# Substitution analysis of a minibinder against a cyanobacterial AIG2-like protein

The target is a gamma-glutamylcyclotransferase AIG2-like domain-containing protein from Cyanobacteriota.

Target sequence: MQSINVFVYGTLKPDESNYFLCADRVISSKPAIVQAELYHLPFNYPAIVPGDARTYGYLLTFDDAAILEILDEYEQHEPEVIAPFGSDNDYARQEIEVFNLEGHALGSAWVYVMSLKQIDRLGGIRIPSGVWSKKDFTECQERDLNS

Starting minibinder sequence: NEEIDRLMEKAEKLLDKIKEKGNIKDYSRMRRYFILIYIILREEGASEEGMEAVQEYFETADKEAQKILKAQ

Folding the sequences together gives this model.
């Protein structure tokens, strides 16, 4: 068995709405940081762009690479249905260096990122804290950020 | 807009499929159609009320789909 590391920062985090997609396959979960800028998108979900800011999330470890097929299907990595419309509204999977909360390197993990062009098309809003939570972006919070 | 009507019809058909037998692929596709509708409306300069309406419709559909998927 070959272990797979995935960094999650949005709806796939423990205690978030879509964790159930992978929860029974997770063998380890650790708080972690990546160097990226975090954005809130309409429809109450986030995206990141690699960069100099800190994005907080979790390093999830899985025991089977098959998890990437499930996550790609959910994250819509290169779906043919979207291609006629510029196909950039989906996440792309790439590797990124991950750090613990003390700033020590934990190695590389898979992460889903979105281009800044697509974030702008969706009207994404920067989250300077680097922490996304669905509770923080209920209708009340989202309206305040748009003013 | 004919394209928005077409995409909405596709999203609604997928929600119906999910209600019968939910799977992650149909759910992912339904979300993508809503995202495309949002982008088109935004680029066409739709009113703030129109943008809020599509978000509310998406939220309702999304909650229903997630409930079904979690039950399976």
């Amino acid at each position: 068995m070959q272990s797979i590391n995935v960094f999650v920062y949005g709806t796939l985090k423990p205690d978030e709405s879509n964790y159930f997609l992978c929860a029974d396959r997770v063998i380890s979960s650790k708080p972690a940081i990546v160097q990226a800028e975090l954005y809130h998108l309409p429809f109450n979900y986030p995206a990141i762009v690699p960069g100099d800011a800190r994005t907080y999330g979790y390093l999830l470890t899985f025991d089977d690479a098959a998890i990437l097929e499930i996550l790609d299907e959910y994250e819509q990595h290169e779906p043919e249905v979207i291609a006629p419309f510029g196909s950039d509204n989906d996440y792309a999977r790439q590797e990124i260096e991950v750090f613990n909360l003390e700033g020590h390197a934990l190695g590389s993990a898979w992460v889903y990122v979105m281009s800044l062009k697509q974030i702008d098309r969706l009207g994404g809003i920067r989250i300077p804290s680097g922490v996304w939570s669905k509770k923080d972006f209920t209708e009340c919070q989202e309206r305040d950020l748009n003013s | 807009n004919e394209e928005i009507d077409r995409l909405m019809e596709k999203a609604e058909k997928l929600l119906d499929k999910i209600k019968e037998k939910g799977n992650i692929k149909d759910y992912s596709r339904m979300r993508r159609y809503f995202i495309l509708i949002y982008i088109i409306l935004r680029e066409e300069g739709a009113s703030e009320e129109g943008m809020e309406a599509v978000q509310e419709y998406f939220e309702t559909a999304d909650k229903e789909a997630q409930k079904i998927l979690k039950a399976q």

All structures and effects on binding described here are computational predictions, not measurements.

## Mutant 1: R32Q

R32Q yields a binder predicted to grip the target about as firmly as the starting design does. In binder helix 2, R32 rests against target Q76 and I82, whereas glutamine hydrogen-bonds to target H77. The starting design remains the template, meaning the best design so far, from which each mutant is made.

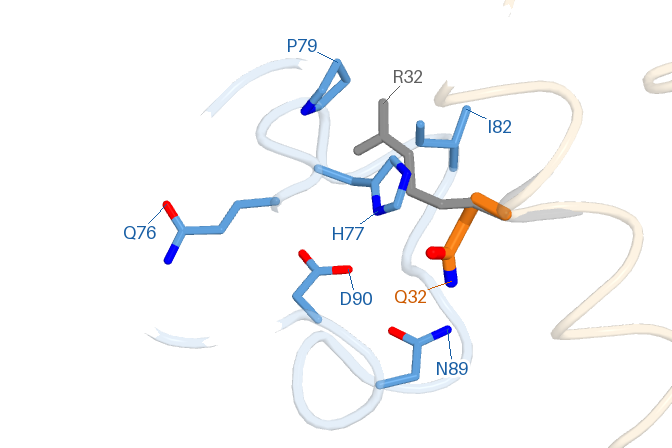
R32Q near target Q76, H77, I82 and D90, with the old side chain gray, the new one orange and target residues blue. Dashes in these pictures mark polar contacts in a single prediction; the text goes by what most predictions agree on, which may be fewer bonds.

## Mutant 2: Y27W

The computed verdict on Y27W is strongly beneficial. In helix 2, tyrosine contacts only target Y74, while tryptophan also reaches target F20 and L21. The larger indole probably covers this hydrophobic patch more completely. Among other adjustments, binder I24 gains contact with target E73 and binder R31 with target Y74, while binder F34 leaves target F43. This mutant becomes the template.

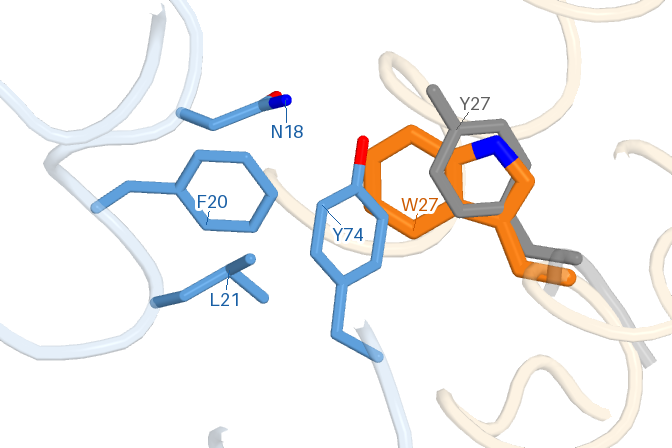
Y27W beside target N18, F20, L21 and Y74.

## Mutant 3: E59Q

E59Q is flagged as making little difference to predicted affinity. The glutamate, in helix 3, has no stable partner on the target, and glutamine only grazes target P42, F43 and N44. The charge appears unimportant at this peripheral site, and the template is unchanged.

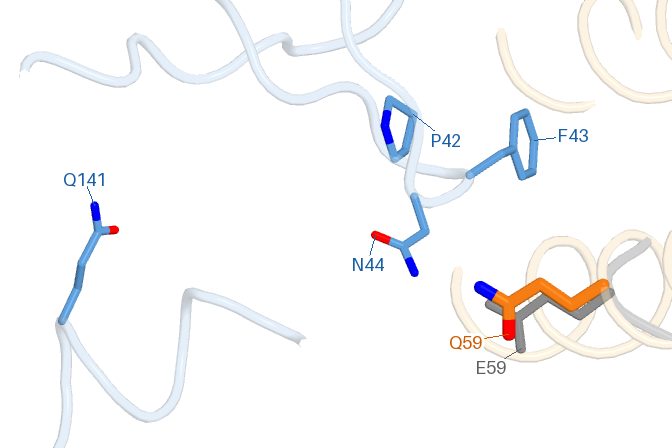
E59Q with target P42, F43, N44 and Q141.

## Mutant 4: I39G

Applied to the template, I39G is predicted to be detrimental to binding. Isoleucine in helix 2 lies against target L122, whereas glycine scarcely reaches target R121 or L122. Removing the side chain probably costs hydrophobic contact, and glycine may also destabilize the helix. I39 is retained.

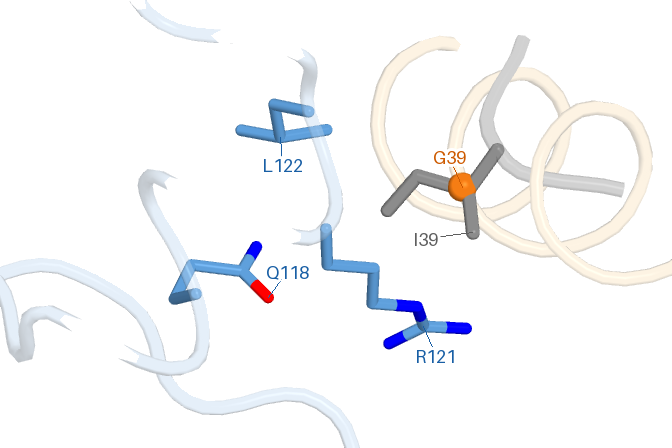
I39G opposite target Q118, R121 and L122.

## Mutant 5: R32K/L36Q

R32K/L36Q gives a binder expected to hold the target about as firmly as the template does. Both sites lie in helix 2. Lysine preserves the arginine's salt bridge to target D90 and its contacts with target H77 and I82, but not V81. Glutamine keeps the leucine's contact with target F85 and adds a hydrogen bond to the backbone of target I82. Neither substitution is carried forward.

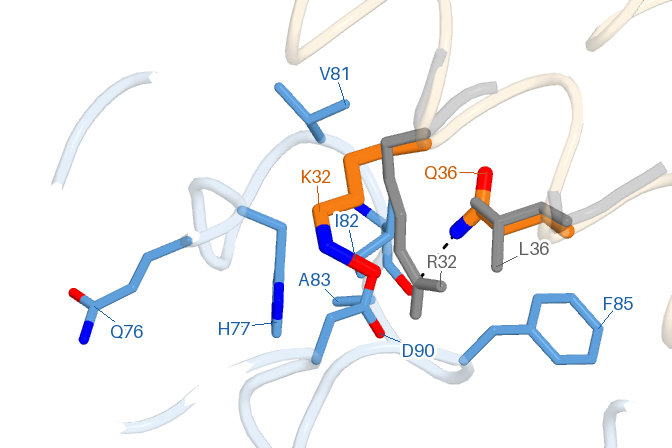
R32K/L36Q among target H77, V81, I82, F85 and D90.

## Mutant 6: W27Q/I40L

W27Q/I40L is judged strongly detrimental in the prediction. In helix 2, glutamine gives up the tryptophan's contacts with target F20 and L21 and only brushes target Y74. At binder position 40, leucine meets target F85 as isoleucine does. Loss of the indole is thus the likelier cause, although this pair does not separate the two effects. Both substitutions are discarded.

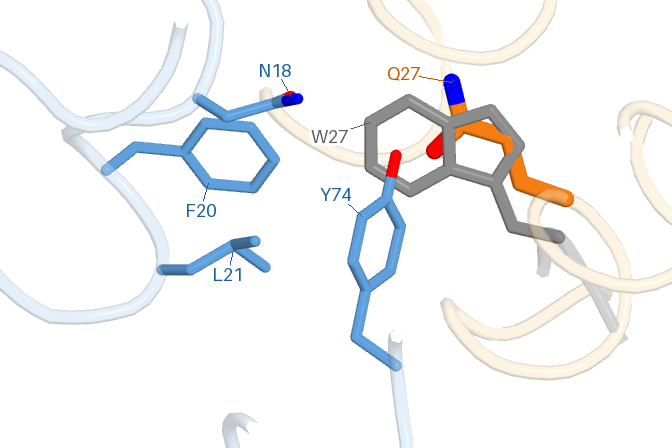
W27Q beside target N18, F20, L21 and Y74.

## Mutant 7: R6M/E52D

The prediction marks R6M/E52D as having little effect on affinity. Neither position 6 in helix 1 nor position 52 in helix 3 engages the target consistently, before or after substitution. Elsewhere, binder D62 gains a hydrogen bond to target Y45, and binder R29 loses its salt bridge to target E80. The template stands.

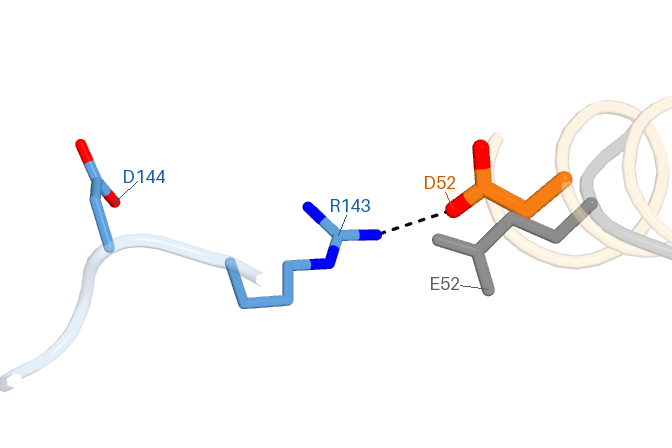
E52D with target R143 and D144.

## Mutant 8: K70V

K70V is predicted to be neutral for binding. Near the end of helix 3, lysine and valine both lean on target F20, suggesting that the contact relies on aliphatic carbon and does not need the charge. K70 is kept.

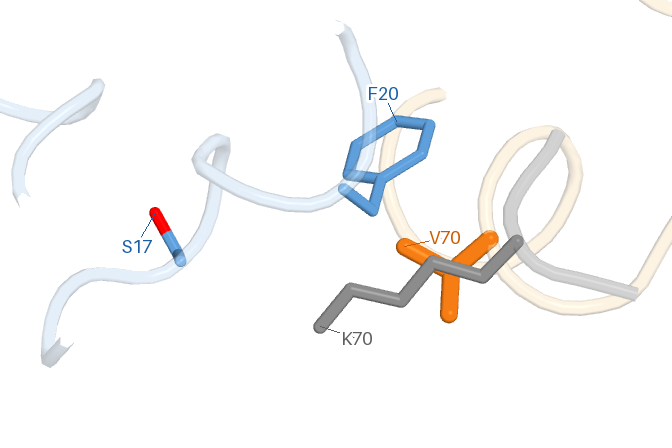
K70V near target S17 and F20.

## Mutant 9: R42D

R42D produces a binder modelled to grip the target less firmly than the template does. From helix 2, arginine hydrogen-bonds to the backbone of target D120 and R121 and lies against target L122. Aspartate makes no lasting contact, plausibly because it is short and cannot donate hydrogen bonds to backbone carbonyls. Binder Y38 also loses contact with target L122. R42 is retained.

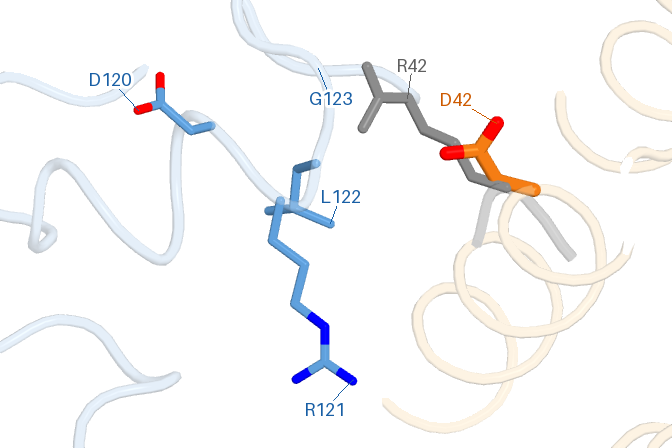
R42D facing target D120, R121, L122 and G123.

## Mutant 10: R32S

The computed effect of R32S is inconsequential. In the current template, this helix 2 arginine touches target H77, V81 and I82 and forms a salt bridge with target D90. Serine keeps only H77 and V81, hydrogen-bonding to the former. The salt bridge therefore seems dispensable, and the template is unchanged.

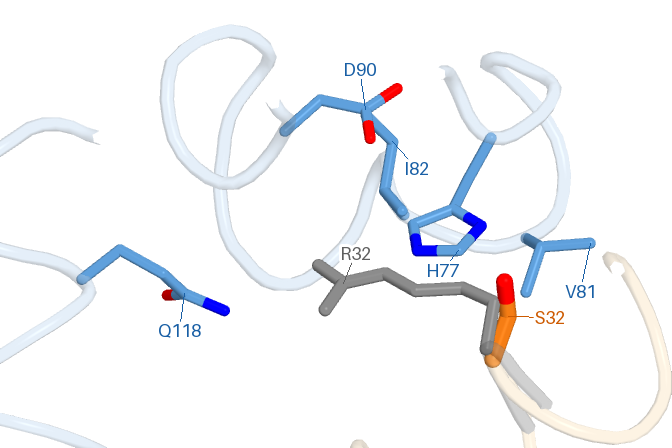
R32S among target H77, V81, I82 and D90.

## Mutant 11: I35N

I35N is flagged for a predicted gain in affinity. In the middle of helix 2, isoleucine contacts target F43, and asparagine contacts both F43 and target L122. One turn away, binder R31 gains contact with target Y45 and a hydrogen bond to the backbone of target Y74. The polar, less bulky side chain may let the helix settle more favorably, although the contacts do not establish this. I35N joins Y27W in the template.

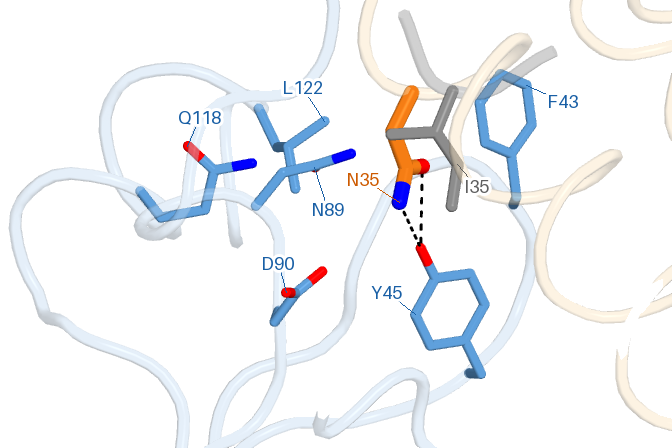
I35N surrounded by target F43, Y45, D90 and L122.

## Mutant 12: R31M

In this template, R31M is expected to impair binding. The helix 2 arginine lies against target Y45 and Y74 and hydrogen-bonds to the Y74 backbone, while methionine retains only a glancing contact with Y74. The guanidinium group probably matters here, since a long nonpolar chain does not replace it. R31 is kept.

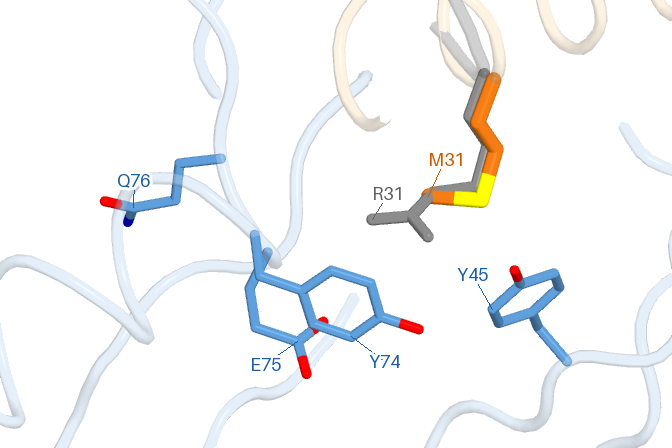
R31M beside target Y45, Y74, E75 and Q76.

## Mutant 13: V54I

V54I yields a binder whose predicted grip is about equal to the template's. Both valine and isoleucine at this helix 3 site only skim target F43, so the added carbon appears to find little to bury. The substitution is not adopted.

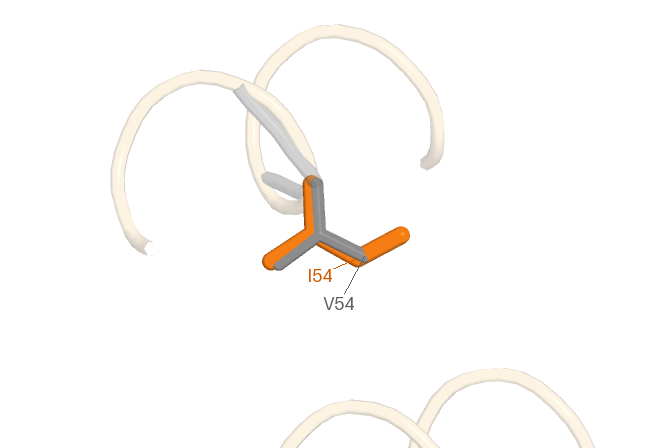
V54I, with no target residue close enough to be drawn.

## Mutant 14: R42Q

The modelled verdict on R42Q is strongly detrimental. The helix 2 arginine's hydrogen bonds to the backbone of target D120 and R121 disappear, leaving faint contacts with target R121, L122 and G123. Neutral glutamine and acidic aspartate both fall short, which points to a need for arginine's reach and donor groups, beyond simply avoiding negative charge. R42 stays.

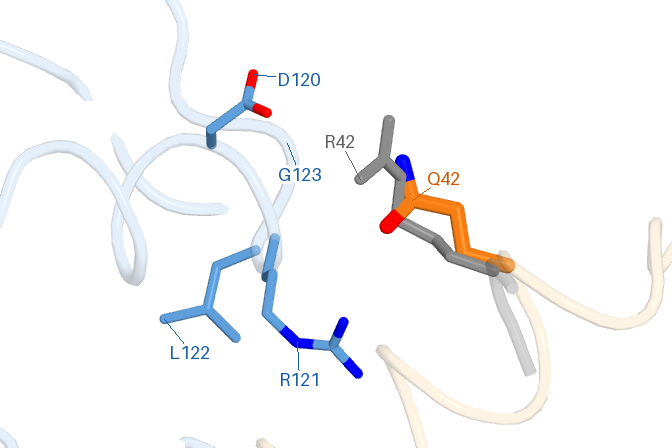
R42Q facing target D120, R121, L122 and G123.

## Mutant 15: R32K

R32K on its own registers as making little change to predicted affinity. Here the helix 2 arginine hydrogen-bonds to target Q76 and pairs with target D90. Lysine keeps that salt bridge, loses Q76 and meets target N89. As with glutamine and serine, the position seems able to exchange partners at little cost. The template is unchanged.

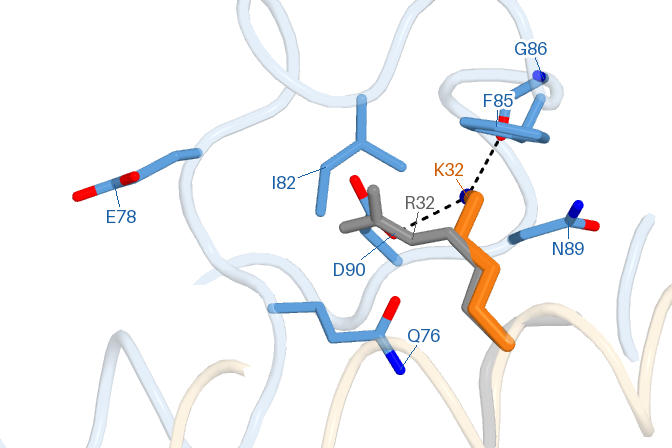
R32K among target Q76, I82, N89 and D90.

## Mutant 16: R29H

Applied to the template, R29H is predicted to be neutral for binding. R29, in helix 2, has no persistent target contact in this background. Histidine gains one with target H77, while binder N35 loses its contact with target F43, and the two changes may offset each other. R29 is retained.

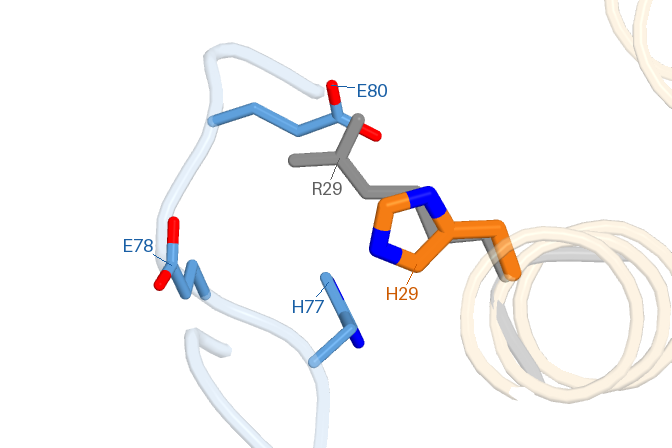
R29H near target H77, E78 and E80.

## Mutant 17: E52K/Q66R

E52K/Q66R gives a binder predicted to grip the target more firmly than the template does. Both sites are in helix 3, where position 52 makes no regular target contact with either residue. Binder Q66 hydrogen-bonds to target S17 and N18 and touches target F20. Arginine keeps the N18 bond and F20 contact but simply rests against S17, and it brings a like charge near target K134.

Elsewhere, binder K10 gains a salt bridge to target E80, and binder S28 and R32 gain hydrogen bonds to the target's Q76 backbone and H77, respectively. The local contacts do not readily explain the gain, and neither substitution can be credited alone. Both enter the template.

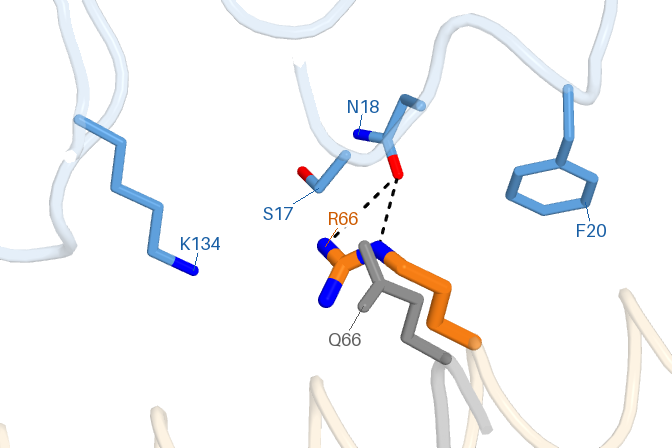
Q66R beside target S17, N18, F20 and K134.

## Mutant 18: W27I

W27I is computed to be strongly detrimental. Tryptophan spans target F20, L21 and Y74 from helix 2, whereas isoleucine holds no stable contact, and the binder shifts on the target. Hydrophobicity alone appears insufficient without the reach and broad face of the indole. W27 is retained.

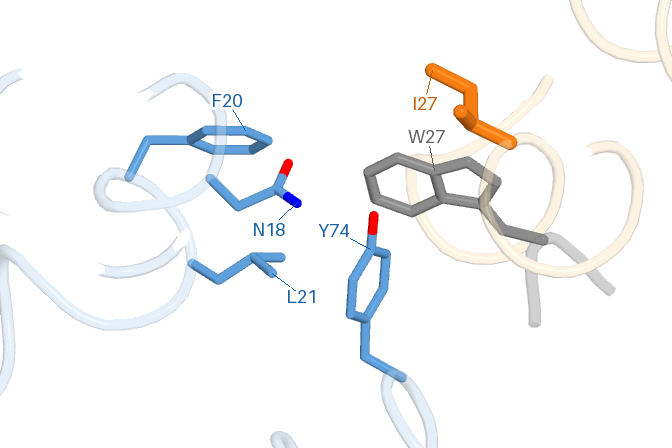
W27I beside target N18, F20, L21 and Y74.

## Mutant 19: I24D

I24D is flagged for a large predicted loss of affinity. Early in helix 2, isoleucine nestles against target L21, E73 and Y74, while aspartate keeps only marginal contact with L21. A carboxylate is probably costly to bury against this largely nonpolar surface and may be repelled by target E73. I24 is kept.

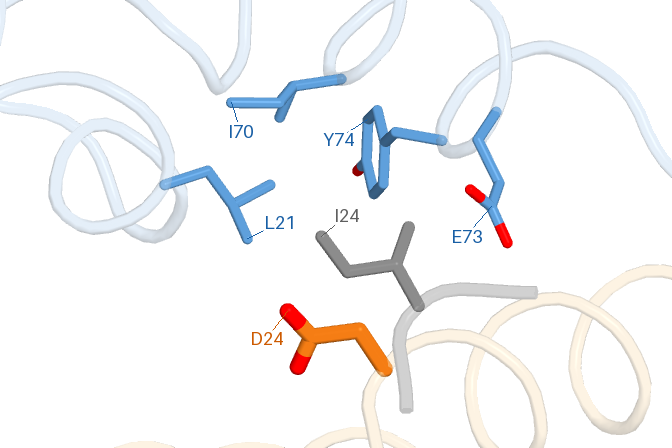
I24D among target L21, I70, E73 and Y74.

## Final design and target preferences

The best design is mutant 17, which carries Y27W/I35N/E52K/Q66R. It is predicted to bind far better than the starting design, with a confidently modelled interface.

Final sequence: NEEIDRLMEKAEKLLDKIKEKGNIKDWSRMRRYFNLIYIILREEGASEEGMKAVQEYFETADKEARKILKAQ

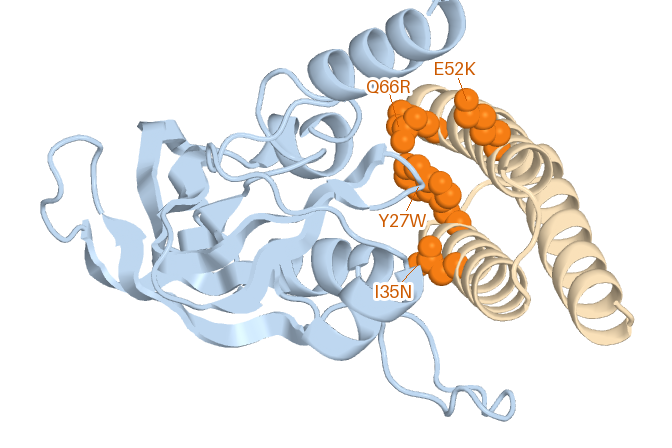
The final complex, with the target pale blue, the binder pale orange and side chains that differ from the start as orange spheres.

The predictions favor a binder whose helix 2 is anchored at both ends. At one end, the target patch of F20, L21 and Y74 prefers nonpolar isoleucine at binder position 24 and a large aromatic at 27, where tryptophan far surpasses tyrosine. At the other, binder R42 reaches the backbone of target D120 and R121, while binder I39 supplies hydrophobic bulk against target L122. Between them, arginine is favored at binder position 31, where it bonds to the backbone of target Y74. Asparagine is preferred to isoleucine at 35, and in the final model it hydrogen-bonds to target D90.

Helix 3 adds contacts around target F20 and F43, with binder K52 and R66 supported only as a pair. Binder positions 29, 32, 54, 59 and 70 tolerate the substitutions tried without clear gain. The predictions argue against smaller side chains at binder position 27, aspartate at 24, glycine at 39, and giving up the arginines at 31 and 42.